The binder covered a stretch of β-sheet and adjoining loops on VirB7, a putative type IV secretion system lipoprotein from Enterobacterales. This surface runs from a hydrophobic C-terminal tail, across strands bearing histidines and glutamates, to an exposed arginine and phenylalanine beside a threonine-containing loop.

Target sequence: MRKTTVAALAALALAGCSMKPHTAVTPGDLLHHNFVLQSVDGDTAKSPAGGGLLNLEFGENLHVSGTMCNRFFGQGQLRDGVLTVKSLATTRKLCPDEQRNRWDRVIGTVLENGAEVTLNAQQLTLTGSGHTLIYTLRDWVY

Starting binder sequence: SGFFFYMDEKELERMKEFLERLKEFLRRLKESGDDKELYRFYIRLFYKLKYYYDYYYDIYFYYFEEQ

All structures and changes in binding described here were computational predictions, with nothing measured at the bench.

The 67-residue minibinder set its first helix against target Val141 and Tyr142, while its second ran from that tail past target His32, Glu57 and Glu60 to Arg71 and Phe73. Every mutation was made in the binder, each time starting from the best design so far.

## Design 1: Tyr39Phe, Asp54Asn, Phe61Tyr

Binder Tyr39 hydrogen-bonded to the backbone of target Tyr142, Asp54 lay close to the like-charged target Glu57, and Phe61 had no steady partner. With all three mutated, predicted binding was stronger, and the mutations were kept.

Asn54 now hydrogen-bonded to target Glu57, Phe39 rested on target Val141, and Tyr61 grazed target Thr91. Binder Tyr47 also picked up target Trp140. Turning a charge repulsion into a hydrogen bond was a plausible benefit, though it was not tested alone.

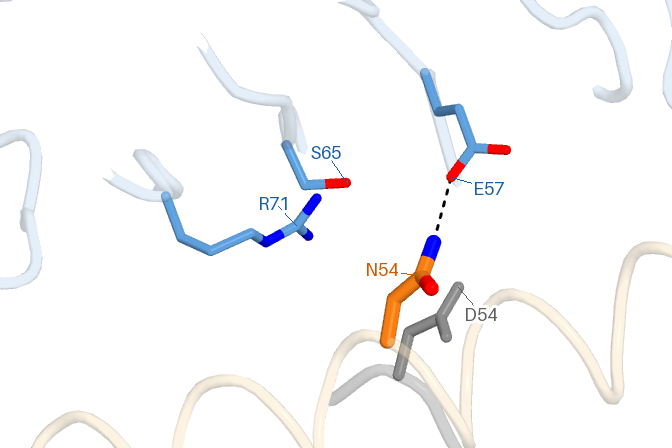
Asp54Asn is shown near target Glu57, Ser65 and Arg71, with the old side chain gray, the new one orange and the target's residues blue. Each close-up shows one of several predicted models, with close polar atoms joined by dashes; the text counts only contacts that most of the models share.

## Design 2: Tyr47Leu

In the second helix, Tyr47 lay against target His32, His33 and Trp140 and hydrogen-bonded to the Trp140 backbone. The leucine variant ranked lower and was dropped.

The prediction could not place it reliably. Leucine has neither a ring nor a polar group, so the lost hydrogen bond and reduced packing may both have mattered.

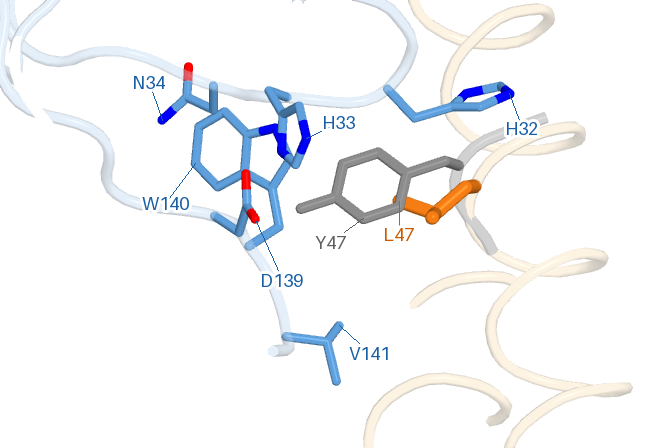
Tyr47Leu is shown with target His32, His33, Trp140 and Val141.

## Design 3: Asp58Trp

Further along that helix, Asp58 formed a salt bridge with target Arg71 and touched target Phe73. Predicted affinity fell with tryptophan here, so aspartate stayed.

No dependable bound arrangement emerged. The bulky indole presumably gave up the salt bridge without fitting well enough to compensate.

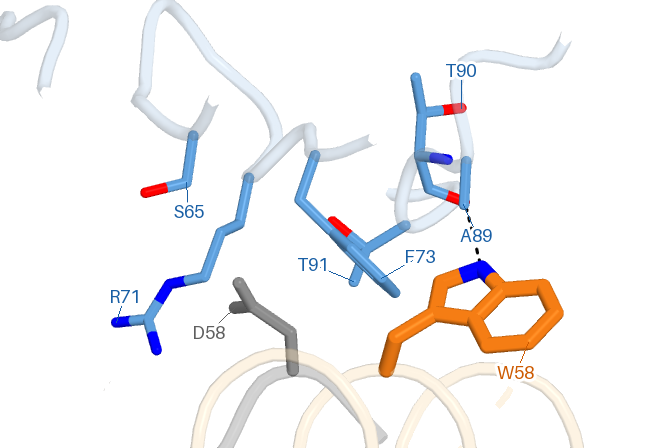
Asp58Trp appears beside target Arg71, Phe73 and Ala89 to Thr91.

## Design 4: Tyr47Asn, Asp58Phe, Glu66Asn

This design altered Tyr47, which met target His32, His33 and Trp140; Asp58, the partner of target Arg71 and Phe73; and Glu66, a loop residue without a lasting contact. It came out far behind in the prediction and was discarded.

Its position on the target was uncertain. Changing two separate anchoring residues together may have been too disruptive, but the cost could not be divided among the mutations.

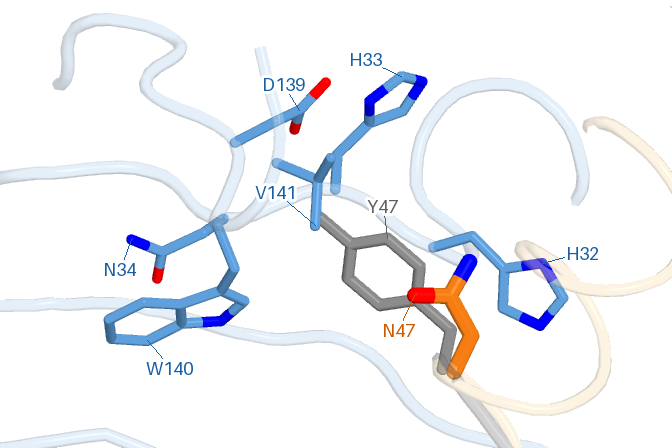
Tyr47Asn is shown near target His32, His33 and Trp140, with the variant laid onto the earlier design's pose.

## Design 5: Lys23Asn, Tyr47Leu, Lys48Asn

Lys23, in the first helix, lay along target Trp140 and Val141. Tyr47 sat against target His32, His33 and Trp140, and Lys48 touched target Glu60. Predicted binding was far weaker after these mutations, and none was kept.

The complex was too uncertain to interpret. Tyr47Leu had already been unfavorable alone, and removing both lysines, one beside an acidic target residue, probably added to the loss.

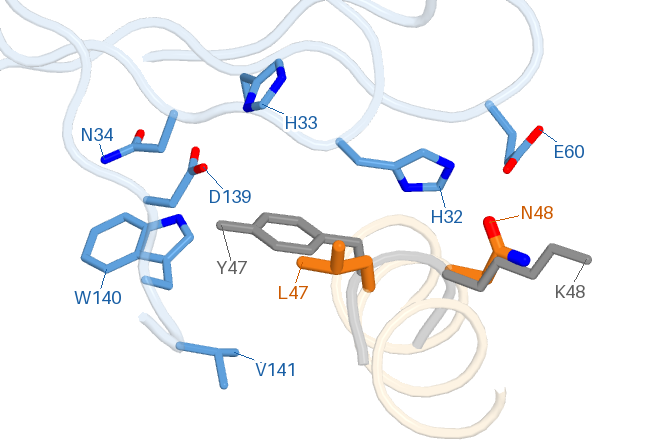
Tyr47Leu and Lys48Asn are drawn with target His32, Glu60 and Trp140.

## Design 6: Lys23Ala, Tyr47Asn, Tyr57Asn, Glu66Asn

Lys23 contacted target Trp140 and Val141, and Tyr47 contacted target His32, His33 and Trp140, whereas binder Tyr57 and Glu66 had no regular partners. The combination ranked far higher and became the best design so far.

Ala23 still touched target Trp140, Asn47 retained target His32, and Asn57 brushed target Arg71. Asn66 settled against target Arg92 and hydrogen-bonded to its backbone. Binder Arg27 gained target Val141 and Tyr142, while binder Lys30 lost the latter. Smaller side chains may have let the tail seat differently while Asn66 secured the opposite end. Tyr47Asn and Glu66Asn had also appeared in design 4, so the accompanying mutations mattered greatly.

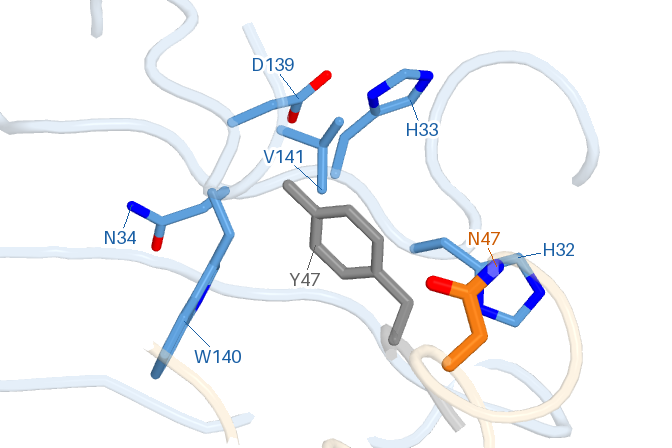
Tyr47Asn is shown among target His32, His33, Trp140 and Val141.

## Design 7: Arg27Lys, Ile43Leu, Asp58Phe

Arg27 hydrogen-bonded to the backbone of target Trp140 and lay across target Val141 and Tyr142. Ile43 also met target Val141, and Asp58 still paired with target Arg71. These mutations were expected to reduce affinity sharply and were set aside.

The prediction gave no trustworthy placement. Although conservative, the two changes facing the tail may have loosened it just as the salt bridge was removed.

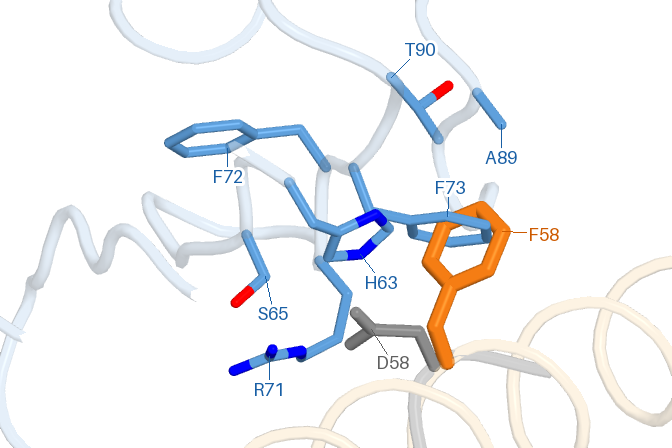
Asp58Phe is drawn near target Arg71, Phe72 and Phe73, with the variant superimposed on the earlier design's pose.

## Design 8: Arg27Lys, Tyr51Asp, Glu65Tyr

Arg27 held the target's tail, Tyr51 rested on target Glu60 and His63, and Glu65 only skimmed target Thr91 to Lys93. This design came out behind in the prediction, leaving design 6 in place.

Lys27 hydrogen-bonded to target Tyr142 but lacked arginine's other tail contacts, and Tyr65 leaned on target Thr91 and Lys93. Asp51 put a negative charge beside target Glu60, a likely source of repulsion.

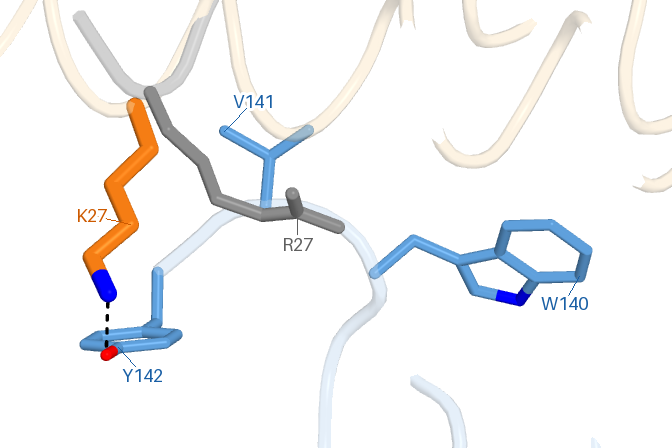
Arg27Lys appears with target Trp140, Val141 and Tyr142.

## Design 9: Lys50Arg

Midway along the second helix, Lys50 formed a salt bridge with target Glu57, hydrogen-bonded to the backbone of target His32 and touched target Trp140. Predicted affinity rose with arginine, which was carried forward.

Arg50 kept the salt bridge and the tryptophan contact and now also pressed against target Glu57, though the backbone hydrogen bond was absent. Binder Tyr51 gained target Gly59. The broad, flat guanidinium group probably suited a site between a carboxylate and an aromatic ring.

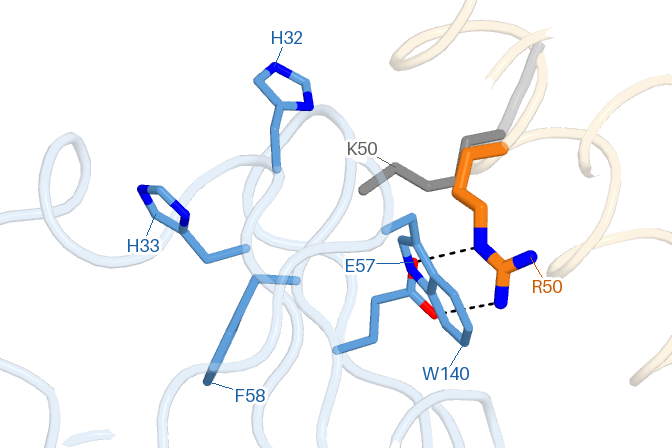
Lys50Arg is shown with target His32, Glu57 and Trp140.

## Design 10: Asn47Tyr, Lys48Phe, Asn54Thr, Tyr62Asn

Asn47 touched target His32, Lys48 formed a salt bridge with target Glu60, Asn54 hydrogen-bonded to target Glu57, and Tyr62 covered target Phe73 and Thr90. The mutated binder ranked far lower and was not retained.

The restored Tyr47 hydrogen-bonded to the backbone of target His32 and reached target Gly59 and Trp140. However, binder Phe48 and Asn62 found no stable partners, and Thr54 scarcely reached target Arg71. Those losses probably outweighed anything the tyrosine offered.

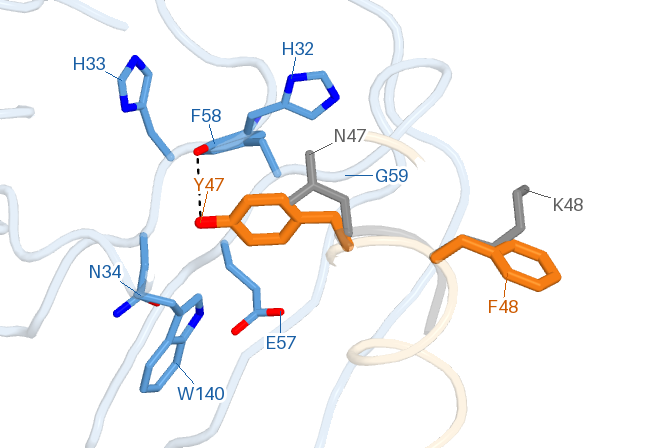
Asn47Tyr and Lys48Phe are shown near target His32, Gly59 and Trp140, with the old binder laid onto the new pose.

## Design 11: Leu26Arg, Arg50Pro, Glu65Asp

Leu26 sat against target Val141, Arg50 spanned target Glu57 and Trp140, and Glu65 hydrogen-bonded to target Thr91. Predicted affinity fell steeply, and design 9 remained the best design so far.

The binder's placement was unresolved. Proline removed a salt-bridging side chain and probably distorted the helix, while Arg26 brought charge to a hydrophobic contact.

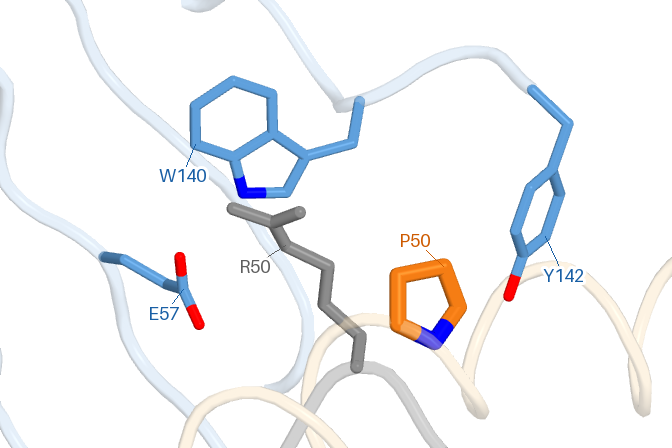
Arg50Pro is drawn beside target Glu57, Trp140 and Tyr142.

## Design 12: Asn47Leu, Asp58Thr, Glu65Leu

Three polar residues were replaced: Asn47 beside target His32, Asp58 at target Arg71 and Phe73, and Glu65 at target Thr91. Predicted binding was much weaker, so the mutations were dropped.

The binder shifted on the target. Leu47 touched target His32 and Asp139, Thr58 made a hydrogen bond to target Arg71 in place of the salt bridge, and Leu65 had no steady contact. Binder Arg27 also let go of target Trp140 and Val141. Weaker polar anchoring may have allowed the movement.

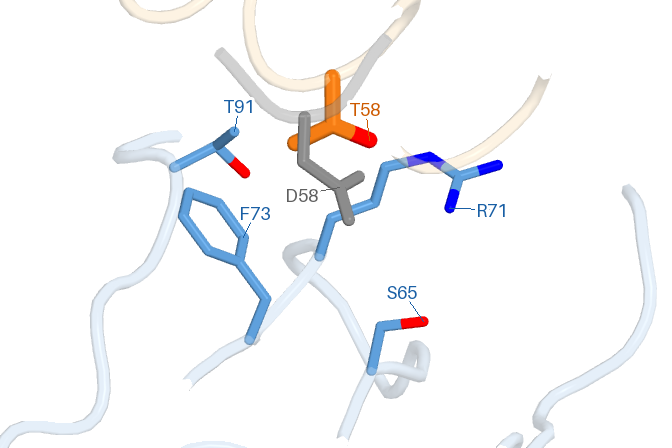
Asp58Thr appears with target Ser65, Arg71, Phe73 and Thr91.

## Design 13: Phe46Ile, Tyr51Arg, Asp58Met, Tyr62Phe

Along the second helix, Phe46 met target Trp140 and Val141; Tyr51 met target Gly59, Glu60 and His63; Asp58 met target Arg71 and Phe73; and Tyr62 met target Phe73 and Thr90. The design finished far behind in the prediction and was discarded.

Without a reliable model of the complex, no single cause could be identified. Losing two aromatic rings and a salt bridge from the binding face was a plausible explanation.

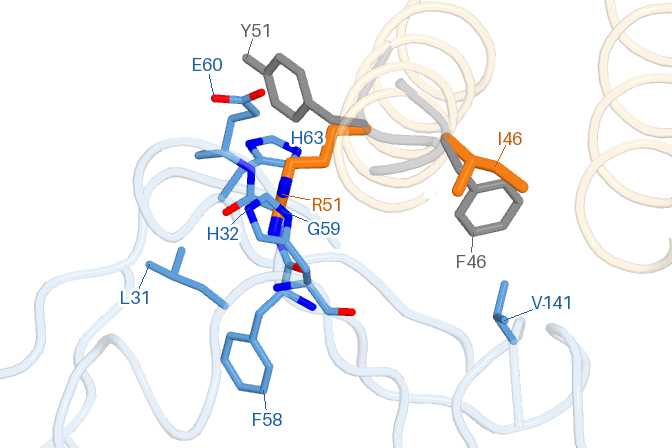
Tyr51Arg and Phe46Ile are shown near target Glu60, His63 and Val141, with the variant overlaid on the earlier design's pose.

## Design 14: Leu22Phe, Asp58Phe, Phe64Lys

Asp58 paired with target Arg71 and touched target Phe73, while binder Leu22 and Phe64 made no consistent contact. Together these mutations were expected to enhance affinity, and all were carried forward.

Phe58 nestled against target Arg71, Phe72, Phe73 and Ala89 to Thr91, while binder Phe22 and Lys64 stayed off the interface. Binder Leu19 and Ala23 gained contact with target Trp140, and Arg50 hydrogen-bonded to the backbone of target His32. Broad packing by the phenyl ring may have more than repaid the lost salt bridge, where tryptophan was perhaps too large. Yet Asp58Phe had also been part of designs 4 and 7, so any benefit depended on context, and indirect help from the other two mutations remained possible.

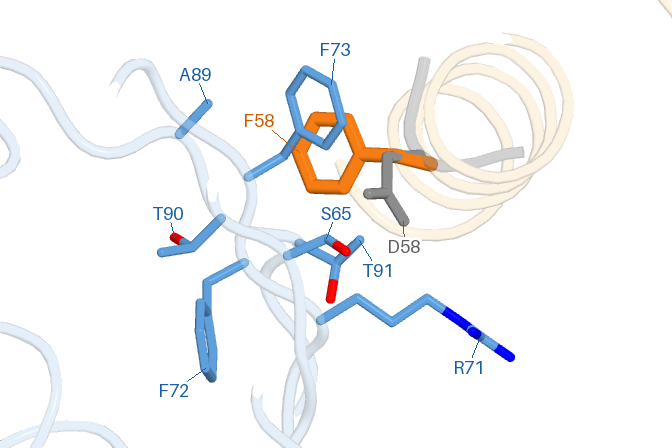
Asp58Phe is shown among target Arg71 to Phe73 and Ala89 to Thr91.

## Design 15: Asn47Leu, Arg50Met, Asn57His

Asn47 lay against target His32, Arg50 engaged target His32, Glu57 and Trp140, and Asn57 lightly touched target Arg71. The variant ranked far below the best design so far and was not kept.

It could not be positioned with confidence. Methionine can supply neither arginine's salt bridge nor its side-chain hydrogen bond to the target backbone, and leucine at position 47 may again have contributed.

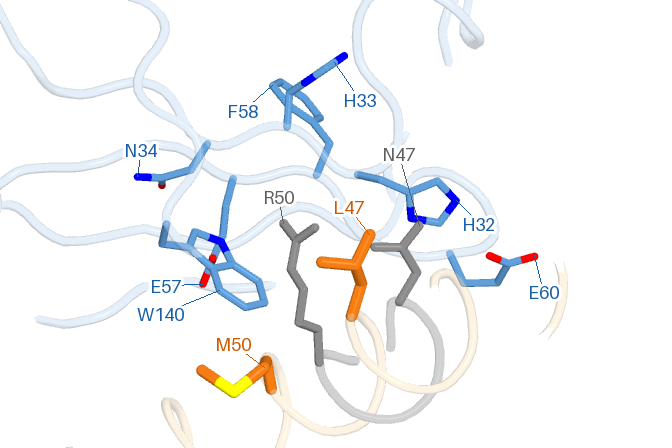
Arg50Met and Asn47Leu are drawn with target His32, Glu57 and Trp140.

## Design 16: Arg50Lys, Phe58Asp, Glu65Asp

Arg50 linked target His32, Glu57 and Trp140, and Phe58 lay between target Arg71 to Phe73 and the neighboring loop. Glu65 hydrogen-bonded to target Thr91 and formed a salt bridge with target Lys93. Predicted binding was weaker with these mutations, and they were dropped.

Lys50 kept similar partners, and Asp58 regained its salt bridge with target Arg71 but lacked the ring's reach into the loop. The shorter Asp65 merely touched target Thr91. The result was consistent with designs 9 and 14, although no mutation was isolated.

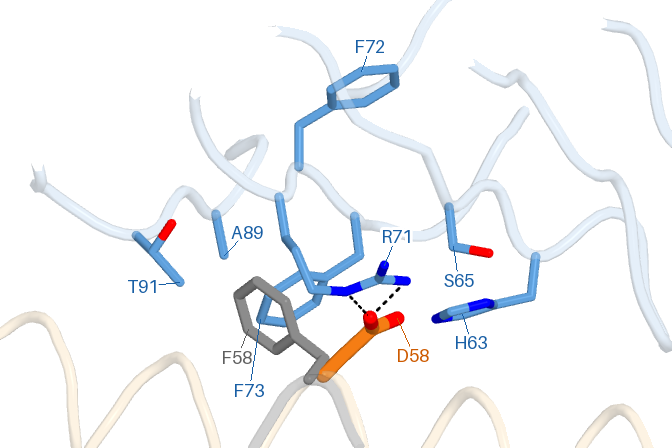
Phe58Asp appears near target Arg71, Phe73, Ala89 and Thr91.

## The resulting binder

Design 14 was the best overall, ranking far higher than the start, with a confidently predicted interface. It carried Leu22Phe, Lys23Ala, Tyr39Phe, Tyr47Asn, Lys50Arg, Asp54Asn, Tyr57Asn, Asp58Phe, Phe61Tyr, Phe64Lys and Glu66Asn.

Final binder sequence: SGFFFYMDEKELERMKEFLERFAEFLRRLKESGDDKELFRFYIRLFNKLRYYYNYYNFIYYYYKENQ

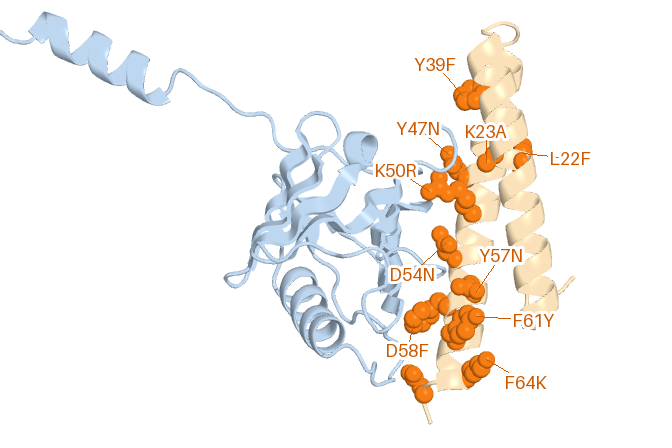
The whole final complex is shown with the target pale blue, the binder pale orange and the side chains that differ from the start as orange spheres.

## What the predictions favored

At the target's tail, Trp140 to Tyr142, the predictions favored a hydrophobic cradle of binder Leu19, Ala23, Leu26, Ile43 and Phe46, with binder Arg27 hydrogen-bonding to the target backbone. In the center they favored a positive charge at binder position 50, facing target Glu57, where arginine over lysine was the only gain traced to a single mutation. Around it, the best design placed neutral Asn54 at target Glu57, Tyr51 over target Glu60 and His63, and small, polar Asn47 at target His32.

At the far end, the favored combination put Phe58 against target Arg71 to Phe73 and the adjacent loop, with aspartate a workable alternative. Binder Glu65 and Asn66 supplied polar links to target Thr90 to Lys93.

The clearest things to avoid were leucine at binder position 47 and tryptophan at 58, each unfavorable alone. Combined mutations also argued, less directly, against acidic side chains at binder positions 51 and 54, proline or methionine at 50, a shorter or nonpolar residue at 65, and stripping aromatic and charged contacts from the second helix together.